User: The target is a RanBP2-type domain-containing protein from Pseudoteredinibacter, possibly just one domain of it.

Target sequence: MKLLHTQENTFSLSNIQNLIEAEGISTLIKNQHLGAGSGEMPHFETWPELWVHNDADYPRAKVILDKILEQQSAPAEAWNCGACGEENDASFEICWQCGSDS

Starting minibinder, 94 residues: SKRRERIAKRQDKALENLGEELDRRRERVRRVGEGLERGRRYQRAGMKFLKDLIRSFRITTSLRLRRHILEAINEQIRINKEVARELRELKRNQ

The two are predicted to dock like this:
Amino acid sequence: MKLLHTQENTFSLSNIQNLIEAEGISTLIKNQHLGAGSGEMPHFETWPELWVHNDADYPRAKVILDKILEQQSAPAEAWNCGACGEENDASFEICWQCGSDS
Amino acid sequence: SKRRERIAKRQDKALENLGEELDRRRERVRRVGEGLERGRRYQRAGMKFLKDLIRSFRITTSLRLRRHILEAINEQIRINKEVARELRELKRNQ
């Protein structure tokens, strides 16, 4: 098996895992429980890891992952907070920075 | 299919774990007053967690999952606001 991706947020990593598995690629997450209680001692070496079971699937899995990461960075429709100027995704009810609702 | 069922079970477990994580982060607000270093660490961790949730929301197409992630985003925003308020109070009492 080959290491494909790692990140601290277990929910986010599981979401990526499911997107890749929807394309028919078998995966697993290692170290899923090491991030419990985060905020006290997280190190990159304790981050959960997404692995591809079959090495032959790795090139295709990498292409899918790269598209996912690009989509995560893509701009969504947004609004700027009138109180602090911070950019917010269109789906947010309140400003993520200051809590203002406009 | 068996793959879709496996993915759905993972989503349900992940949502349960997300709720537990939010509960833990909500509890941290009470501990901000223990010290400026701890409070700043919680603030940074909360901002990072929020950015990760936003990134997950952007790539999620399931309406059910999107609704749960959005609820989590809004709750984490409220938690971050409370942490920021407690940090301002702690600084003022120095």

Where is the site?

Advisor: It spans the target's helical surface around F11, N15 and Q72, and loops bearing N9, F92 and W96. All structures and binding effects here are computed, reflecting how a structure prediction model judges the interface, and none is measured.

User: Classify the effect of R55I on binding as increased, decreased or unchanged.

Advisor: Decreased, sharply, in the prediction. R55 in binder helix 2 lies against target Q72, and the variant cannot be placed reliably. Isoleucine may lack the reach and polarity to partner that glutamine.

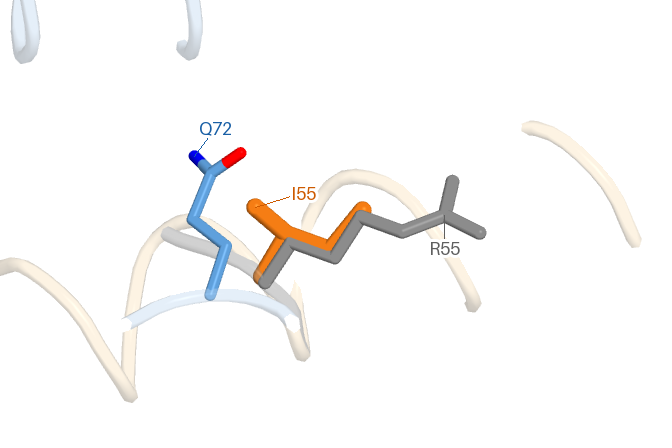
R55I, overlaid on the earlier pose near target Q72, with the old side chain gray, the new one orange and target residues blue. Throughout, dashed lines are the polar contacts of just the one model drawn; the text counts only contacts that most of the models share.

User: Does R55T strengthen the binder's hold?

Advisor: No, predicted binding gets much weaker, again without a dependable pose. Threonine is polar but short, so length probably matters for meeting target Q72.

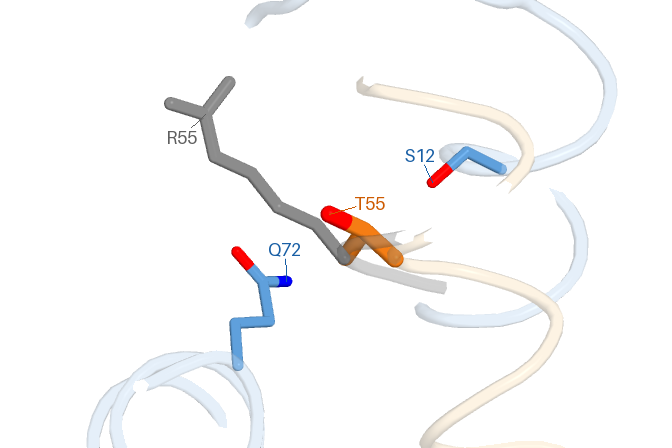
R55T with target S12 and Q72.

User: Does R58A cost us anything?

Advisor: Yes, much of the predicted binding is lost. R58 in helix 2 rests against target Q72 and hydrogen-bonds to its backbone. Alanine has no side-chain donor, and the variant's placement is uncertain.

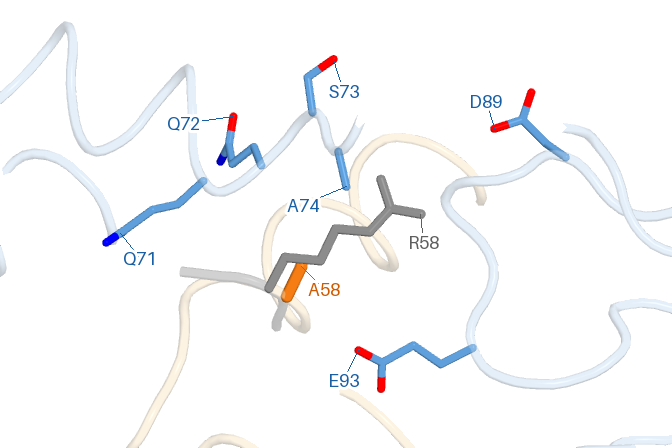
R58A with target Q71, Q72, S73 and A74.

User: Does F49Y make the binder stick better?

Advisor: No, it makes predicted binding worse. F49 in helix 2 leans on target N9. Tyrosine adds only a hydroxyl, and with no trustworthy pose the cause is unclear.

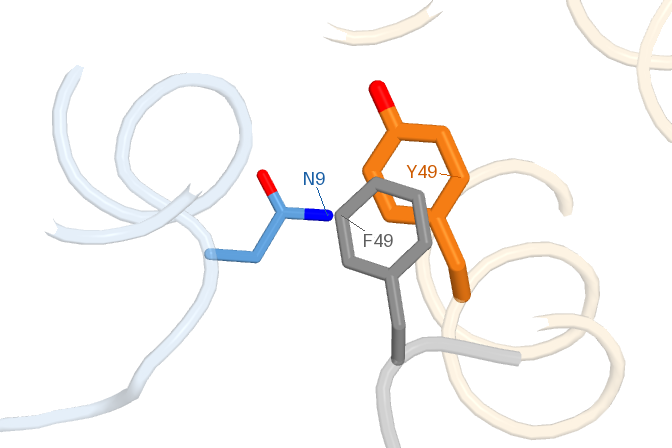
F49Y with target N9.

User: What is the net effect of S56L?

Advisor: A large predicted loss. S56 in helix 2 touches target F11 and hydrogen-bonds to target S12. Leucine gives up the hydroxyl and may crowd that spot, though its position is unresolved.

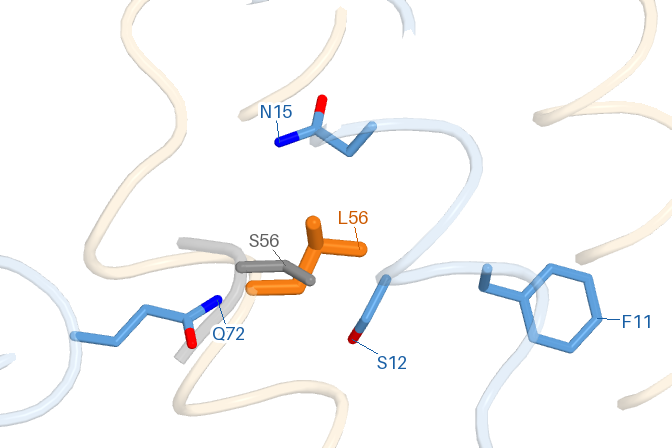
S56L with target F11, S12, N15 and Q72.

User: Does the I59A variant retain, exceed or fall short of the binding of the incumbent, our best design so far?

Advisor: It falls far short in the model. I59, ending helix 2, nestles among target L19, I68, Q71 and Q72. The variant has no settled pose, plausibly because a methyl cannot fill that partly hydrophobic hollow.

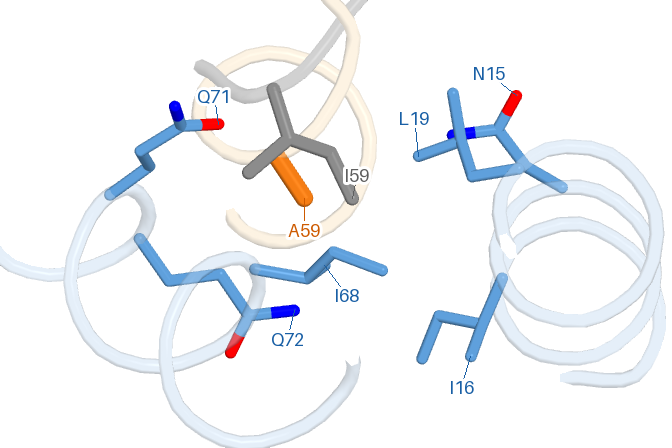
I59A with target L19, I68, Q71 and Q72.

User: How would you classify L18Q?

Advisor: Predicted binding is greatly decreased. L18 in helix 1 sits against target F11, and the variant finds no convincing placement. A polar amide is probably poor cover for that ring.

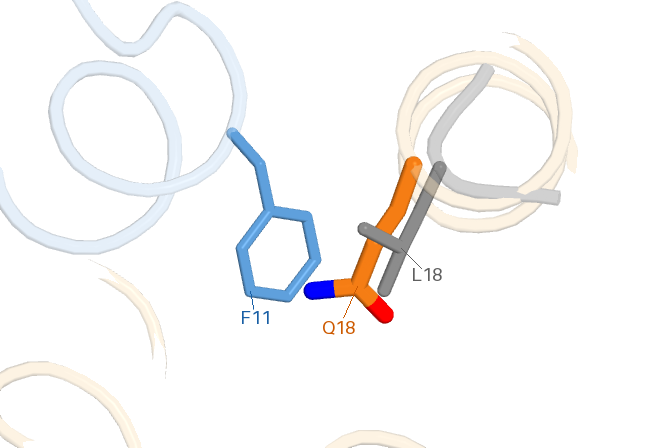
L18Q, overlaid on the earlier pose near target F11.

User: Does Q11N tighten the hold?

Advisor: No, it is predicted to weaken it. Binder Q11 in helix 1 only grazes target N18, and the variant's pose is doubtful. Asparagine is less favorable in helices, but the contacts give no explanation.

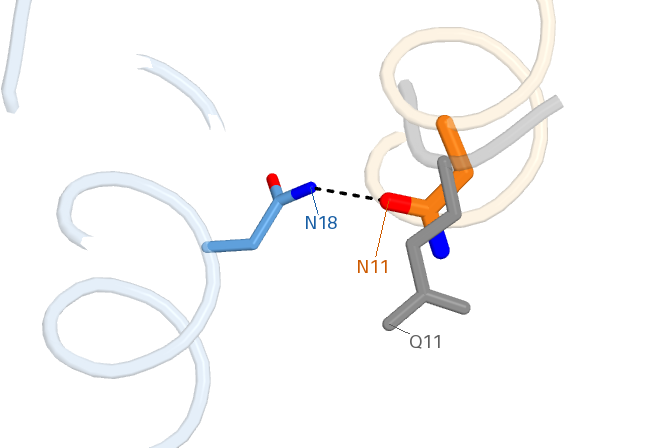
Q11N with target N18.

User: Is there a cost to R58E?

Advisor: Yes, modelled binding drops and the pose is uncertain. Glutamate reverses the charge and cannot donate arginine's hydrogen bond to the backbone of target Q72, which may account for it.

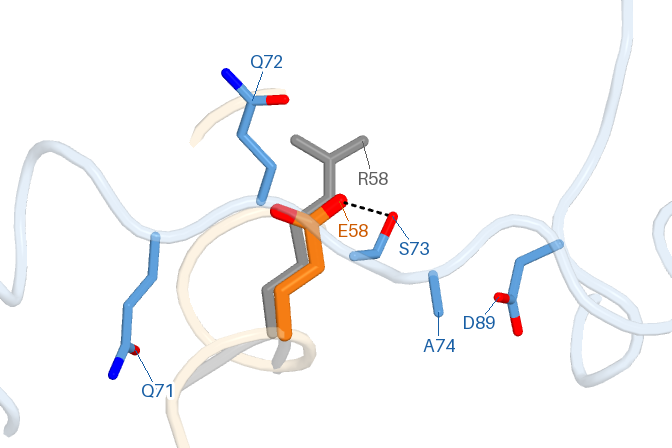
R58E with target Q71, Q72, S73 and A74.

User: Would Q11Y help it stick?

Advisor: No, predicted binding is worse. Swapping glutamine's faint touch on target N18 for an aromatic ring leaves no reliable pose. Both smaller and larger replacements lose, for reasons that remain unclear.

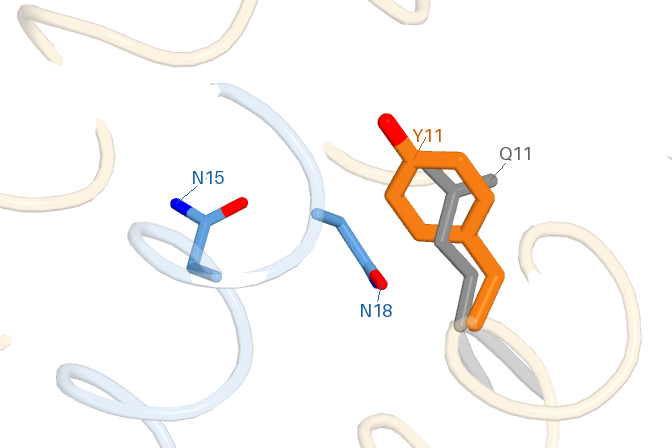
Q11Y with target N15 and N18.

User: What does I69N do on balance?

Advisor: It brings a net predicted loss. I69 in helix 3 also meets target F11. The variant cannot be positioned with confidence, but asparagine presumably offers the ring too little nonpolar surface.

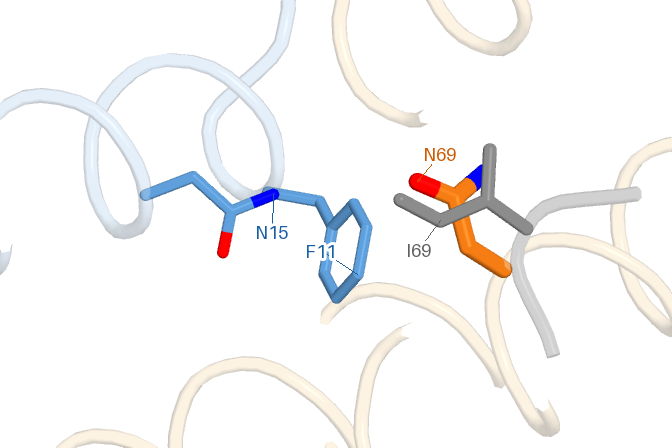
I69N with target F11 and N15.

User: How does the I54Y variant compare with the incumbent?

Advisor: It exceeds it in predicted binding and becomes the incumbent. I54 in helix 2 contacts target F92, and tyrosine keeps that contact while reaching target S91. Its broad ring probably covers this loop better.

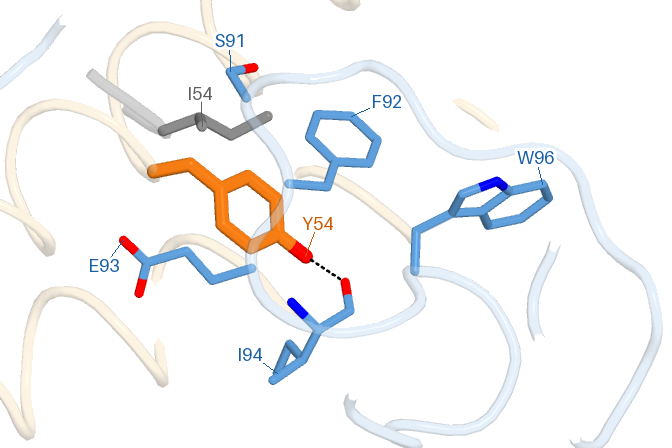
I54Y with target S91, F92 and E93.

User: Is binding increased, decreased or unchanged by Y54L?

Advisor: Decreased, as modelled, so Y54 stays. Leucine still meets target F92 but trades target S91 for D89. Tyrosine beats both aliphatic residues, suggesting that its ring, hydroxyl or reach matters.

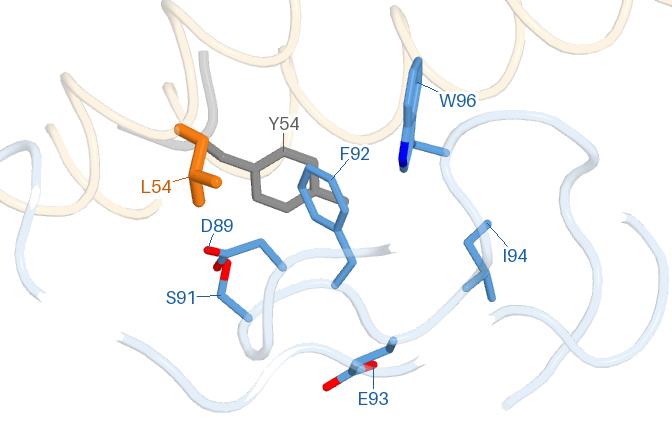
Y54L with target D89, S91 and F92.

User: Does I69Y strengthen binding?

Advisor: No, predicted binding is far weaker, with no credible pose. Considering asparagine too, the space beside target F11 seems to suit a compact hydrophobic side chain.

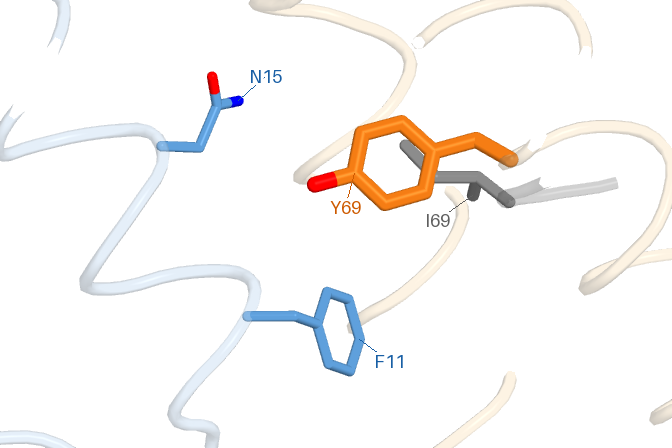
I69Y with target F11 and N15.

User: Do we lose anything with F49W?

Advisor: Yes, a great deal of predicted binding. Tryptophan touches target N9 as phenylalanine does, but binder R31 loses its salt bridge to target E40. The larger ring may shift the binder.

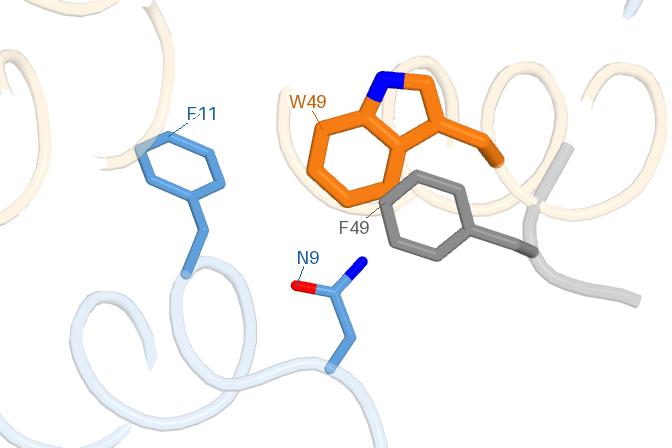
F49W with target N9 and F11.

User: Does R58H improve the grip?

Advisor: No, it worsens it in the prediction. Histidine loses the hydrogen bond to the backbone of target Q72 and makes no lasting contact, perhaps being too short. Elsewhere, binder E21 meets target N9, and binder R24 and R28 form salt bridges with target E8, without compensating.

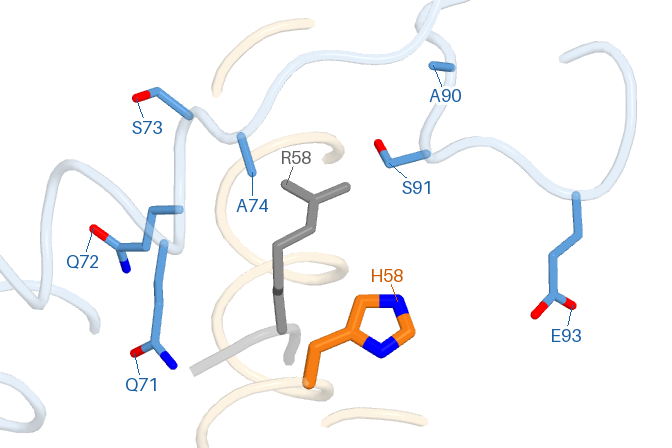
R58H with target Q71, Q72, S73 and A74.

User: What is the net effect of I59V on the incumbent?

Advisor: A predicted gain, and V59 is carried forward alongside Y54. Valine touches target L19, I68, Q71 and Q72 just as isoleucine does, so the contacts don't explain it. It may fit more easily while supplying bulk that alanine lacks.

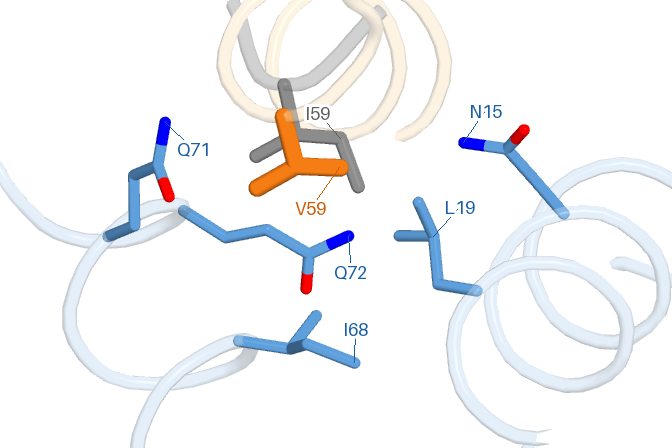
I59V with target L19, I68, Q71 and Q72.

User: On this incumbent, does F49Y retain, exceed or fall short?

Advisor: It falls far short in predicted binding. Tyrosine keeps the contact with target N9. Binder R3 gains a hydrogen bond to the backbone of target A22 and binder R28 meets target M41, but binder R58 no longer rests against target Q72. As with tryptophan, extra bulk may displace the binder.

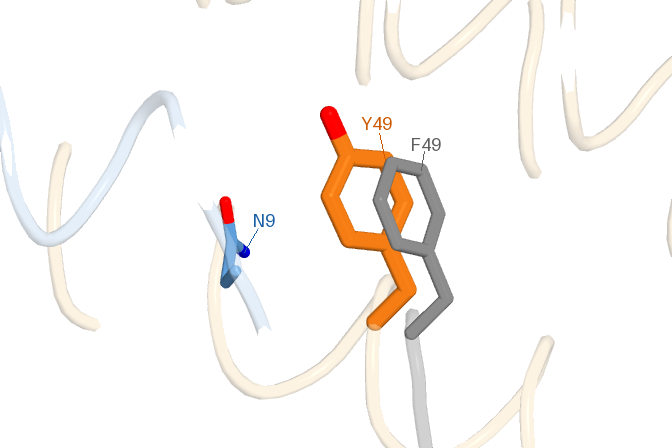
F49Y with target N9.

User: Classify the effect of M47K.

Advisor: Predicted binding is increased, and the edit is kept. M47 in helix 2 lies against target W96. Lysine preserves that, adds target F92 and hydrogen-bonds to the backbone of target E87, plausibly because its carbon chain suits the rings while its amine reaches a carbonyl. Binder Q43 also gains contact with target W96 and a hydrogen bond to target Q97, and binder Y54 bonds to the backbone of target E93.

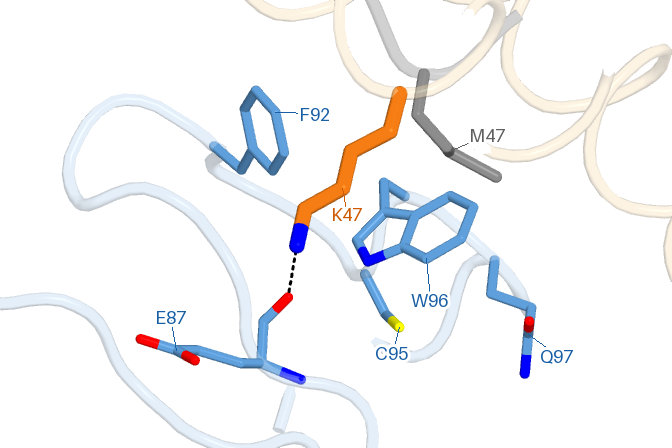
M47K with target E87, F92, W96 and Q97.

User: Which design is best overall?

Advisor: The one combining I54Y, I59V and M47K. It has a confidently modelled interface and far better predicted binding than the start.

Final sequence: SKRRERIAKRQDKALENLGEELDRRRERVRRVGEGLERGRRYQRAGKKFLKDLYRSFRVTTSLRLRRHILEAINEQIRINKEVARELRELKRNQ

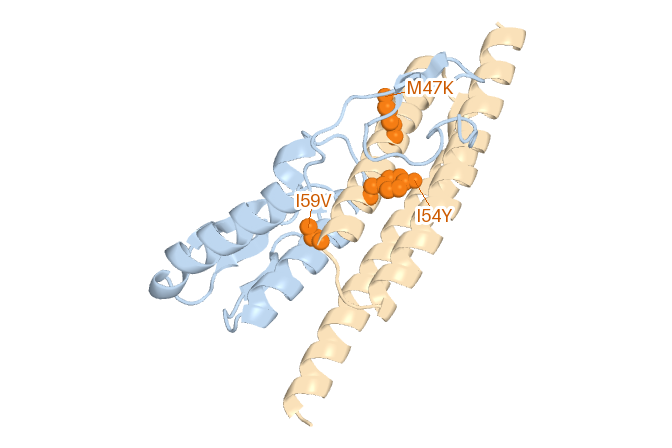
The final complex, with the target pale blue, the binder pale orange and side chains differing from the start as orange spheres.

User: What does this target want from a binder?

Advisor: The predictions favor nonpolar cover for target F11 from binder L18 and I69, and valine at binder 59 in the hollow by target L19 and I68. Beside target Q72, they favor long, hydrogen-bonding arginines at binder 55 and 58. Along the target's F92 and W96 loop, they favor side chains combining carbon surface with a polar tip, namely binder Y54 and K47.

They also favor keeping binder F49, Q11 and the small S56. The changes to avoid are shorter side chains at 55 and 58, alanine at 59, polar residues at 18 and 69, and added bulk at 49, 56 and 69.